# Shaping a minibinder for ribosomal RNA small subunit methyltransferase E

The target is ribosomal RNA small subunit methyltransferase E, an enzyme that methylates bacterial 16S rRNA.

Target sequence, possibly one domain of the protein: MANQYFVFKKLPELGEEFIIENQAAAHHIFTVMRAKSGDQIRLVFTDGEIGLSEVISPSDQSVKLIKLLTESSELPVQITVAVGFPKGDKLDFIVEKSTELGATAIWSAPFKASVSKWDKKKLTKKQEKLEKVALGAAEQSRRQMIPELQLFEQFTDLLDKFSDFDQVLIAYEESAKMGEKTMFKQALTEMSLNQKVLIIFGPEGGISPDEITKFSDLGAKMIGLGPRILRAETAPLYALSSISAYFELL

Starting minibinder, 69 residues long: MEEELRRSFNYFLEEGVADASPEARADFEEQFQQHLKDLRKDAEEEGLTDYELYMSVFLFSVRLRNGHR

A model of the two together, with the target as the first chain:
């Protein structure tokens, strides 16, 4: 089994048999993947602990915890990426790939240049669809958490969240154009274990001067993402990849 | 089907938010009833699979747990 599955169960004792009562996980393991007795599966327990478990009875949905896995698939900093509402199905792609790259949360809000605008009912339905995308990506990439999804009704709802973060960064094309290469690096060197960082990306049409002013007034820092123009769906992935490389590879 | 969704949510109440007060549990139950109502409507309109229904209840429970912690 390549996937990792989430359950609402406190970490059991080594060798303990238990029933998988989460029907989403059970269905995928026993009906879709058709796991058999003796097959090994990776389970994520309530507090993010990973256990290698052995299938005892597919019909009873019973398994036994055989080994604790101490590896971590989580970034040492908590990264929230917030994007302006993009066109079409780009948000699905951003959610899937940002989950794979280690995002803690993935948010979206209407910016002045956003083409898409949705009422509350449509936002709720869209958020539910995106949560399923995030769950699948988290399982496939062996995450120890499912990223939080939030689709804001208004731009100001995003601004109201700024005080929850240790750093707020704005990916702004004008900073990259001026040859600024040090602000993102400086932000990375200032990140410490378990800090909460919000990184904001505009929609296809960019971030308006008024929006930049509001961000700056709340203490956000402008960063550039290198010398090339990145598409709206690429920029958050580049930022997450850079953070991952900085903390996990370099 | 609805029996399995109810069982999944009951398990969440017992294991995912075991420390919730009686008032919080009553609120979670009220929200679950509304969620089921919306889910029935979506299933009729879109033809949702059993797996999609199970995922919906699981992710609803994750949202409740995140807001509780």
């Amino acid at each position: 089994m390549a996937n990792q599955y989430f359950v609402f169960k406190k970490l059991p004792e080594l060798g303990e048999e238990f029933i998988i009562e989460n029907q989403a996980a059970a269905h995928h393991i026993f009906t879709v993947m058709r796991a058999k007795s003796g097959d090994q599966i990776r389970l994520v327990f309530t507090d993010g602990e990973i256990g290698l478990s052995e299938v005892i009875s597919p019909s009873d949905q019973s398994v036994k915890l055989i080994k604790l896995l101490t590896e971590s698939s989580e970034l040492p900093v908590q990264i929230t990426v917030a994007v302006g509402f993009p066109k079409g199905d780009k948000l699905d792609f951003i959610v899937e790939k940002s989950t794979e790259l280690g995002a803690t949360a993935i948010w979206s809000a209407p910016f002045k240049a956003s083409v898409s605008k949705w009422d509350k009912k449509k936002l709720t339905k869209k958020q539910e669809k995106l949560e399923k995308v995030a769950l699948g990506a988290a399982e496939q990439s062996r995450r120890q958490m499912i990223p939080e999804l939030q689709l804001f009704e208004q731009f100001t709802d995003l601004l109201d969240k700024f005080s929850d973060f240790d750093q707020v960064l704005i990916a702004y094309e004008e900073s990259a154009k001026m040859g600024e290469k040090t602000m993102f690096k400086q932000a990375l060197t200032e990140m410490s274990l378990n800090q909460k960082v919000l990184i904001i990306f505009g929609p296809e049409g960019g971030i308006s001067p008024d929006e930049i002013t509001k961000f700056s007034d709340l203490g956000a820092k402008m960063i550039g993402l290198g010398p090339r123009i990145l598409r709206a769906e690429t920029a958050p992935l580049y930022a997450l990849s850079s953070i991952s490389a900085y903390f996990e590879l370099l | 089907m609805e029996e399995e969704l109810r069982r999944s949510f009951n398990y969440f109440l017992e294991e995912g938010v075991a420390d919730a007060s009686p008032e919080a549990r009553a609120d979670f139950e009220e929200q679950f009833q509304q969620h089921l109502k919306d889910l029935r409507k979506d299933a009729e309109e879109e033809g949702l699979t059993d797996y999609e229904l199970y995922m919906s209840v699981f992710l609803f429970s994750v949202r409740l747990r995140n807001g509780h912690r």

The site on the target combines hydrophobic side chains (Phe6, Phe8, Leu135 and Ile146), a largely polar stretch from Glu21 to His28, and a charged helix bearing Lys125, Glu128, Glu131 and Lys132. The binder meets it with three helices.

All structures and changes in binding here are computed from predicted interfaces rather than measured. Each mutant is compared with the parent, the best design so far, and its swaps carry forward only if it scores above that parent.

## Helix 3 and its neighbours in helix 1

Q: Binder Gly16 grazes target Phe8, while binder Phe58 sits among target Phe6, Phe8, Asn22, Leu135 and Ile146. What does G16K+F58Y do?

A: The mutant comes out far behind in the prediction, and the binder cannot be placed reliably. Burying a hydroxyl or crowding a lysine against target Phe8 could each be costly.

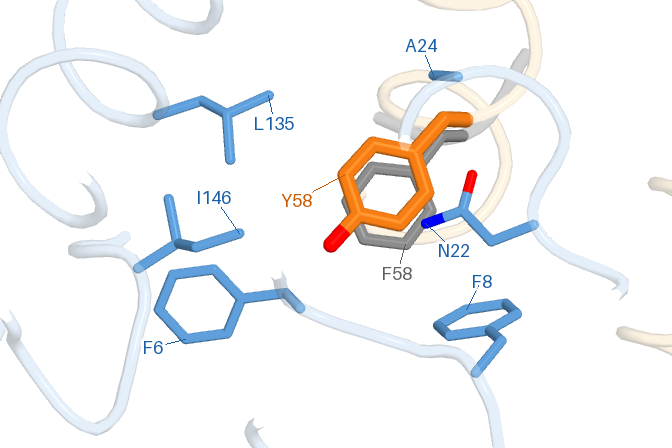
F58Y, with the old side chain gray and the new one orange, among target Phe6, Phe8, Asn22, Leu135 and Ile146 in blue. These views use one predicted model apiece and draw its polar contacts as dashes; the text counts only contacts that most of the models share.

Q: Met55, on binder helix 3, lies against target Lys132 and Leu135. How does M55Y fare?

A: It scores far below the parent, with no dependable docking. A rigid ring probably cannot fit where the flexible methionine does.

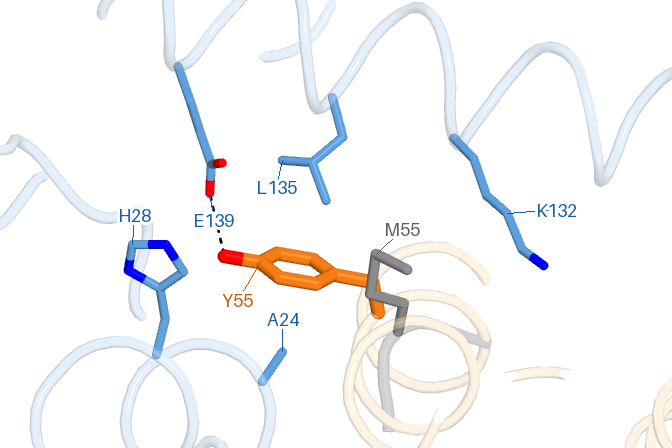
M55Y beside target Ala24, His28, Lys132, Leu135 and Glu139.

Q: Binder Gly16 only brushes target Phe8, and binder Tyr54 rests on target Gln23, Ala24 and His27. What about G16A+Y54F?

A: This pair comes out ahead in the prediction and becomes the parent. Binder Ala16 now presses on target Phe8, while Phe54 keeps only target Gln23. Binder Glu15 gains contacts with target Lys9, Lys10 and Thr46, though binder Arg7 loses its salt bridge to target Glu21. The added methyl may fill a gap and steady helix 1, but neither swap is tested alone.

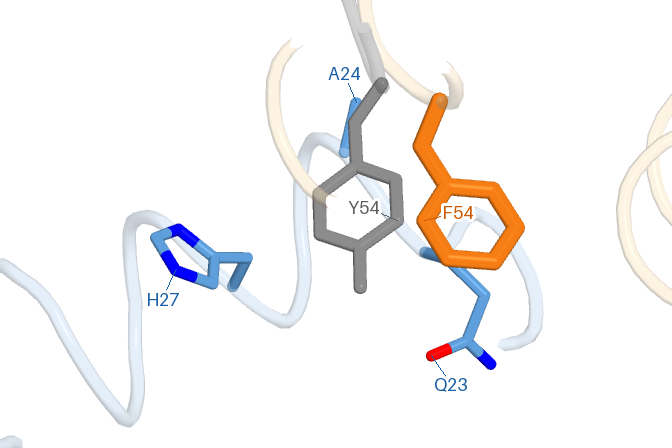
Y54F beside target Gln23, Ala24 and His27.

Q: Binder Glu15 lies along target Phe8 and Lys9 and hydrogen-bonds to target Lys10 and Thr46; binder Arg63 pairs with target Glu131. Where does E15L+R63H land?

A: It lands far behind in the prediction, without a settled binding mode. Leucine cannot make glutamate's side-chain hydrogen bond, and histidine is short and mostly neutral, so polar anchors are probably lost on both helices.

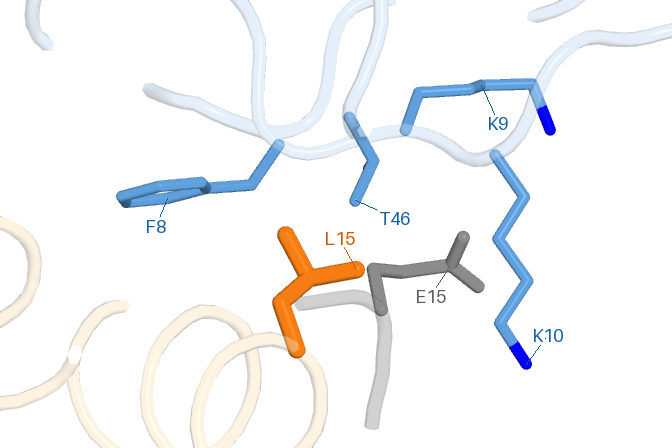
E15L, laid onto the parent's pose, with target Phe8, Lys9, Lys10 and Thr46.

Q: Binder Phe54 touches target Gln23, and binder Leu59 leans on target Glu131, Lys132 and Leu135. What follows from F54W+L59F?

A: The mutant scores far below the parent. Trp54 adds target Ala24 and His27, and Phe59 keeps leucine's partners, but binder Met55 and Phe58 both lose target Leu135. The larger rings may prop helix 3 away from the surface.

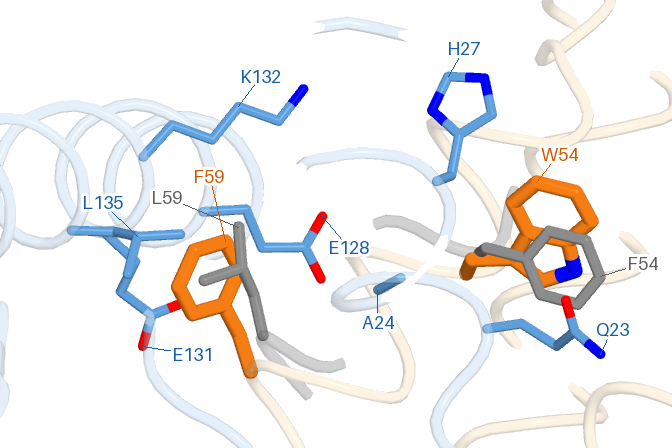
F54W+L59F with target Gln23, Ala24, His27, Glu131, Lys132 and Leu135.

Q: Starting from those same contacts of binder Phe54 and Leu59, how does F54W+L59Q compare?

A: It too comes out far behind, this time with no trustworthy placement. Glutamine may cover target Leu135 poorly, although the tryptophan common to both mutants could also be responsible.

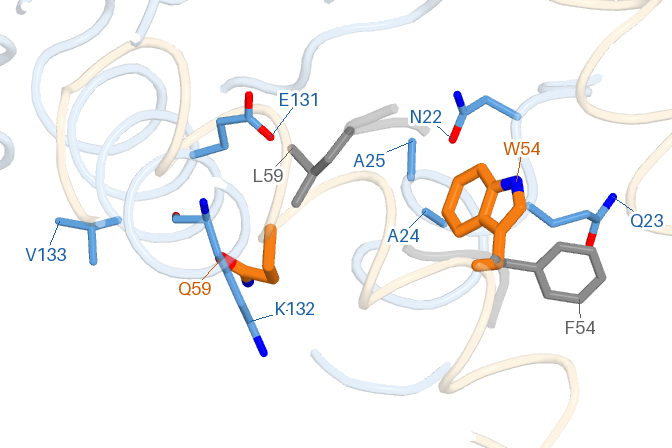
F54W+L59Q, laid onto the parent's pose, near target Gln23, Ala24, Glu131 and Lys132.

Q: Binder Phe58 occupies the pocket formed by target Phe6, Phe8, Asn22, Leu135 and Ile146. What does F58N do by itself?

A: The swap puts the design far behind in the prediction and leaves its position on the target uncertain. A small polar amide presumably cannot replace a ring that spans so much hydrophobic surface.

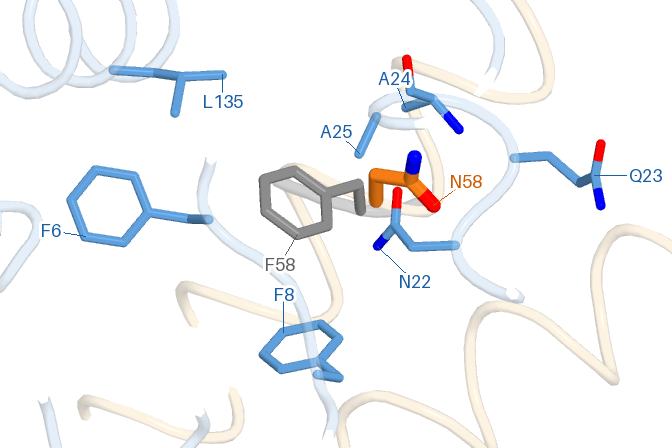
F58N, laid onto the parent's pose, among target Phe6, Phe8, Asn22 and Leu135.

Q: In the current parent, binder Met55 contacts target Ala24 and Leu135. What happens with M55E?

A: It scores above the parent and takes its place. Glu55 retains only target Leu135, so the contacts do not explain the gain. A negative charge near target Lys132 may help, though no salt bridge appears in this model.

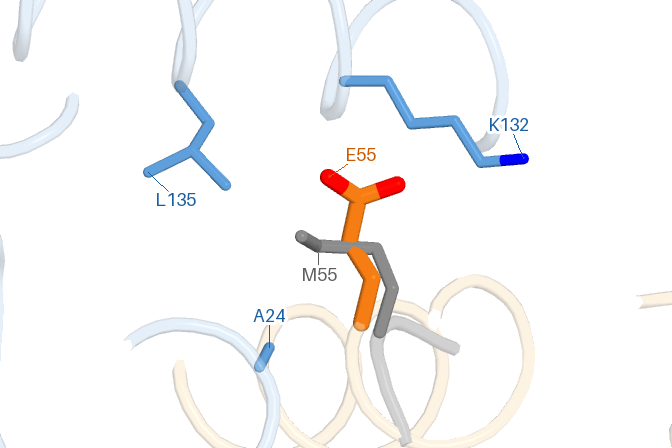
M55E beside target Ala24, Lys132 and Leu135.

## The polar edges of the site

Q: Asp42, on binder helix 2, forms a salt bridge with target Lys125 but sits near the like charge of target Glu128. Binder Phe54 now meets target Gln23 and Ala24. Which way does D42T+F54M go?

A: The pair scores far below the parent. Thr42 makes no lasting target contact, while Met54 keeps the ring's partners. Losing the salt bridge may outweigh any relief from repulsion, and methionine may offer a less firm surface.

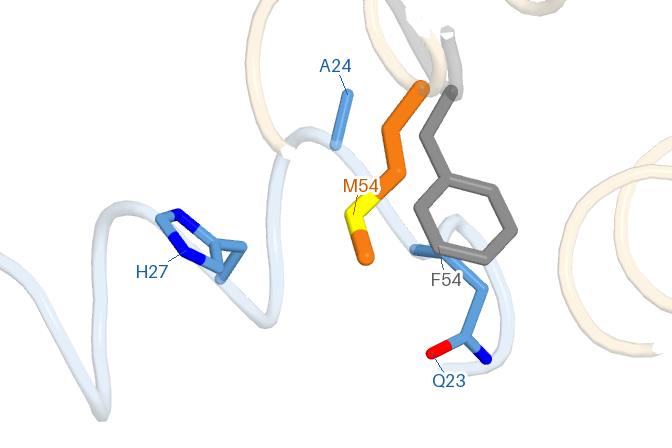
F54M beside target Gln23, Ala24 and His27.

Q: Ser8, on binder helix 1, skims target Glu21 and Gln23, and Gly67, at the end of helix 3, has no regular partner. What comes of S8E+G67R?

A: The mutant comes out ahead and is the new parent. Binder Glu8 rests on target Asn22 and hydrogen-bonds to the backbone of target Gln23, while Arg67 only grazes the target around Glu148. Binder Glu55 trades target Leu135 for a salt bridge with target Lys132. Glu8 may suit the exposed backbone amides at the start of a target helix, but its share of the gain is not isolated.

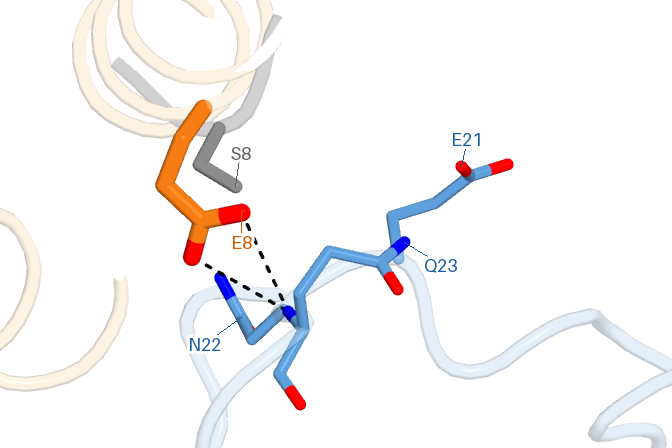
S8E beside target Glu21, Asn22 and Gln23.

## Around target Phe8

Q: Binder Ala16 touches target Phe8, and binder Phe58 now contacts target Phe6, Phe8, Asn22 and Leu135. How does A16F+F58V turn out?

A: It falls far behind in the prediction. Phe16 reaches target Phe8 and Thr46, but Val58 keeps only target Phe8, which binder Phe12 and Glu15 both lose. The new ring probably displaces its neighbours while valine underfills the pocket.

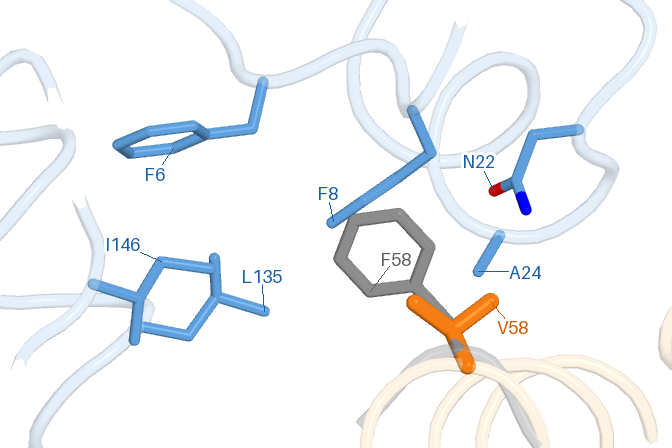
F58V among target Phe6, Phe8, Asn22, Leu135 and Ile146.

Q: With binder Phe58 in that pocket and binder Val62 against target Phe8 and Ile146, what does F58I+V62I give?

A: This mutant scores below the parent. Ile62 keeps valine's partners, while Ile58 gains target Ala24 but gives up target Phe6 and Leu135. Hydrophobicity alone seems not to replace the ring's reach.

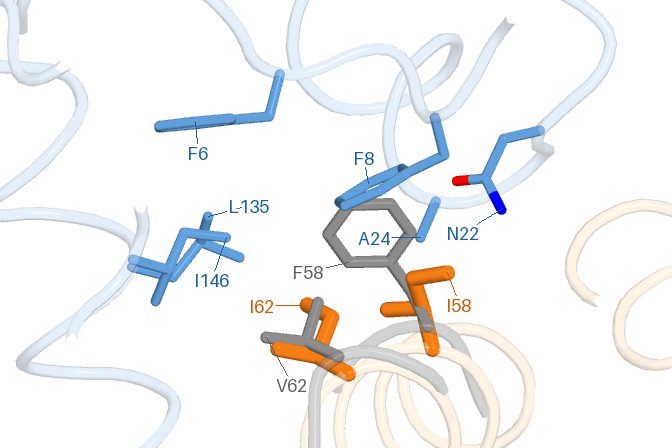
F58I+V62I among target Phe6, Phe8, Asn22, Ala24, Leu135 and Ile146.

Q: Binder Glu14 hardly reaches target Lys10, and binder Ser61 sits against target Phe8. What of E14V+S61W?

A: The prediction puts it far behind. The Val14 backbone hydrogen-bonds to target Lys10 and Trp61 still meets target Phe8, but binder Glu15 loses that ring and binder Phe58 loses target Phe6. Tryptophan may be too bulky for this crowded spot.

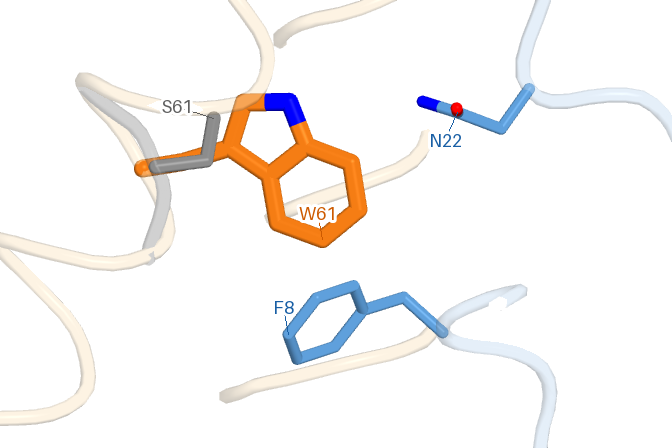
S61W beside target Phe8 and Asn22.

Q: Binder Glu8 engages target Asn22 and Gln23, while binder Arg65 hydrogen-bonds to the target's Thr46 backbone and pairs with its Asp47. What is the effect of E8Q+R65Q?

A: It scores about level with the parent, which stays. Binder Gln8 hydrogen-bonds to the backbones of target Glu21 and Gln23, whereas Gln65 merely brushes target Phe8 and Thr46. A gain may offset a loss, or neither charge may matter much.

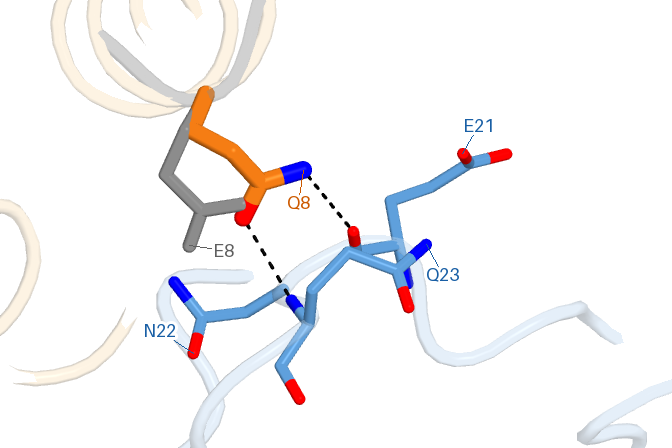
E8Q beside target Glu21, Asn22 and Gln23.

Q: Binder Ala16 and Val62 both touch target Phe8, and Val62 also meets target Ile146. How does A16H+V62M do?

A: It comes out far behind. His16 contacts target Phe8 and Thr46 and adds a hydrogen bond to the Phe8 backbone, yet binder Glu15 slips off target Phe8 and Lys9, and Met62 loses target Ile146. As with phenylalanine, bulk at binder position 16 may cost its neighbours their contacts.

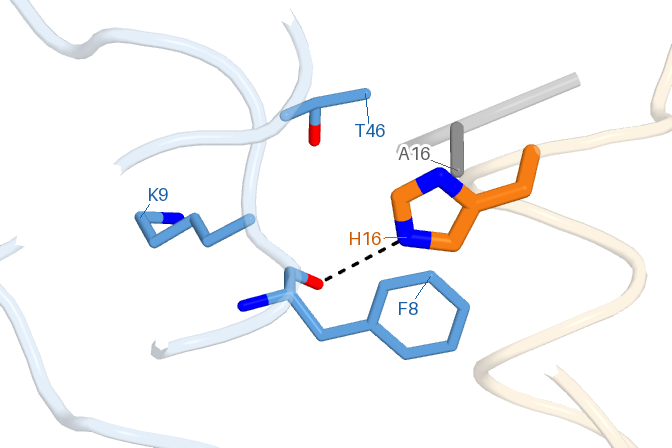
A16H beside target Phe8, Lys9 and Thr46.

## The flanking loops and helices

Q: Binder Val62 spans target Phe8 and Ile146; binder Asn66 hydrogen-bonds to that Ile146's backbone and lies against target Glu148. Where does V62Q+N66L stand?

A: It scores far below the parent. Gln62 scarcely reaches valine's partners, and Leu66 keeps target Glu148 without the hydrogen bond. Each swap seems to mismatch its surroundings, putting an amide by hydrophobic groups and a hydrocarbon by polar backbone.

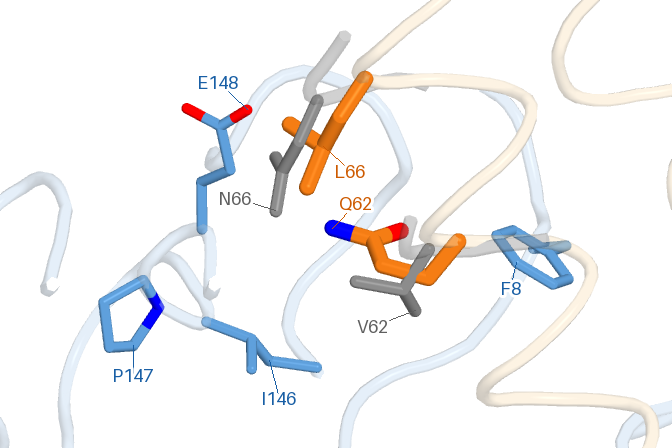
V62Q+N66L with target Phe8, Ile146, Pro147 and Glu148.

Q: Binder Asp42 pairs with target Lys125 near Glu128, and binder Arg67 skims target Gln127 and Glu148 through Gln150. What does D42I+R67I bring?

A: The mutant comes out behind in the prediction. Ile42 rests on target Lys125 and Glu128, Ile67 has no stable partner, and binder Glu55 loses its bridge to target Lys132. The new packing probably does not repay the lost charge pairs.

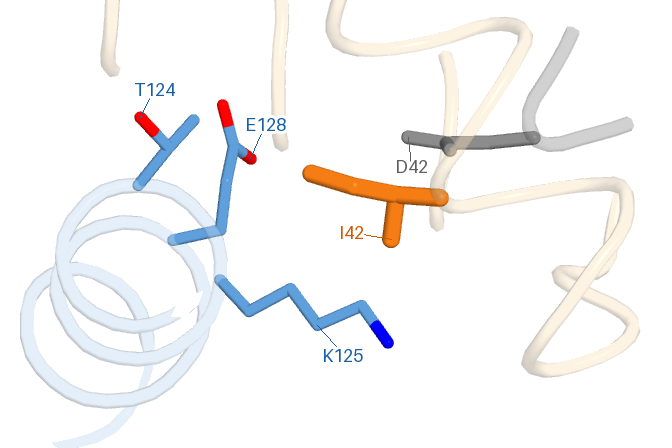
D42I beside target Thr124, Lys125 and Glu128.

Q: Binder Glu8 holds target Asn22 and the Gln23 backbone, and binder Tyr51 lies on target Ala24 and His27. How does E8T+Y51H fare?

A: It scores far below the parent. Binder Thr8 loses the hydrogen bond and makes only glancing contact, while His51 shifts to target His27 and His28. Both shorter side chains may lack the reach to hold this edge.

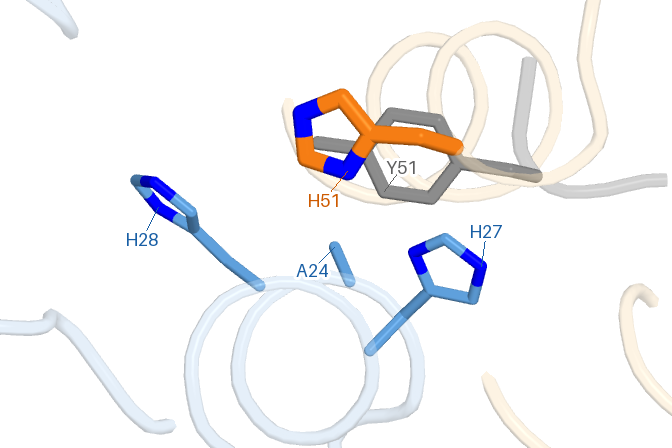
Y51H beside target Ala24, His27 and His28.

## The whole interface

The best design carries S8E+G16A+Y54F+M55E+G67R. It scores far above the starting design, and its interface is predicted with confidence.

Final sequence: MEEELRREFNYFLEEAVADASPEARADFEEQFQQHLKDLRKDAEEEGLTDYELFESVFLFSVRLRNRHR

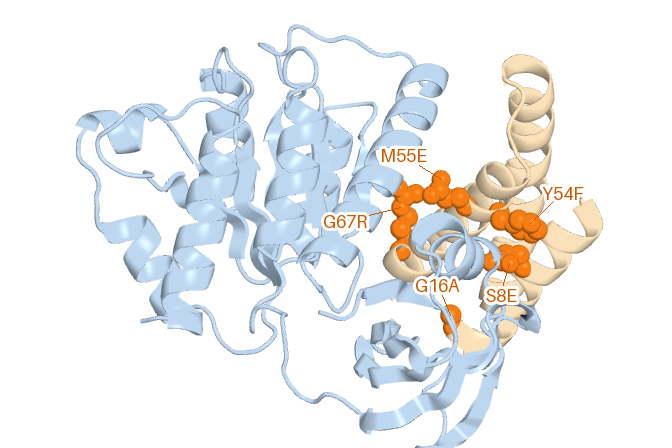
The final complex, with the target pale blue, the binder pale orange and side chains that differ from the start as orange spheres.

At the centre, the predictions favor phenylalanine at binder position 58, reaching across target Phe6, Phe8 and Leu135. Around target Phe8 they favor compact binder residues: Ala16, Ser61 and Val62. Binder Tyr51, Phe54 and Leu59 extend the packing along helix 3, and at position 55, near target Lys132, glutamate is preferred to methionine or tyrosine.

At the edges, they favor polar side chains that reach the target's backbone: binder Glu15, Asn66, and glutamate or perhaps glutamine at position 8. They also favor keeping binder Asp42 and Arg63 opposite target Lys125 and Glu131.

The predictions argue against shrinking the ring at binder position 58 or making it polar, adding bulk at 16, 55, 61 or 62, and trading polar anchors for hydrocarbon. Only positions 55 and 58 are tested by single swaps, so the other preferences are inferred from pairs.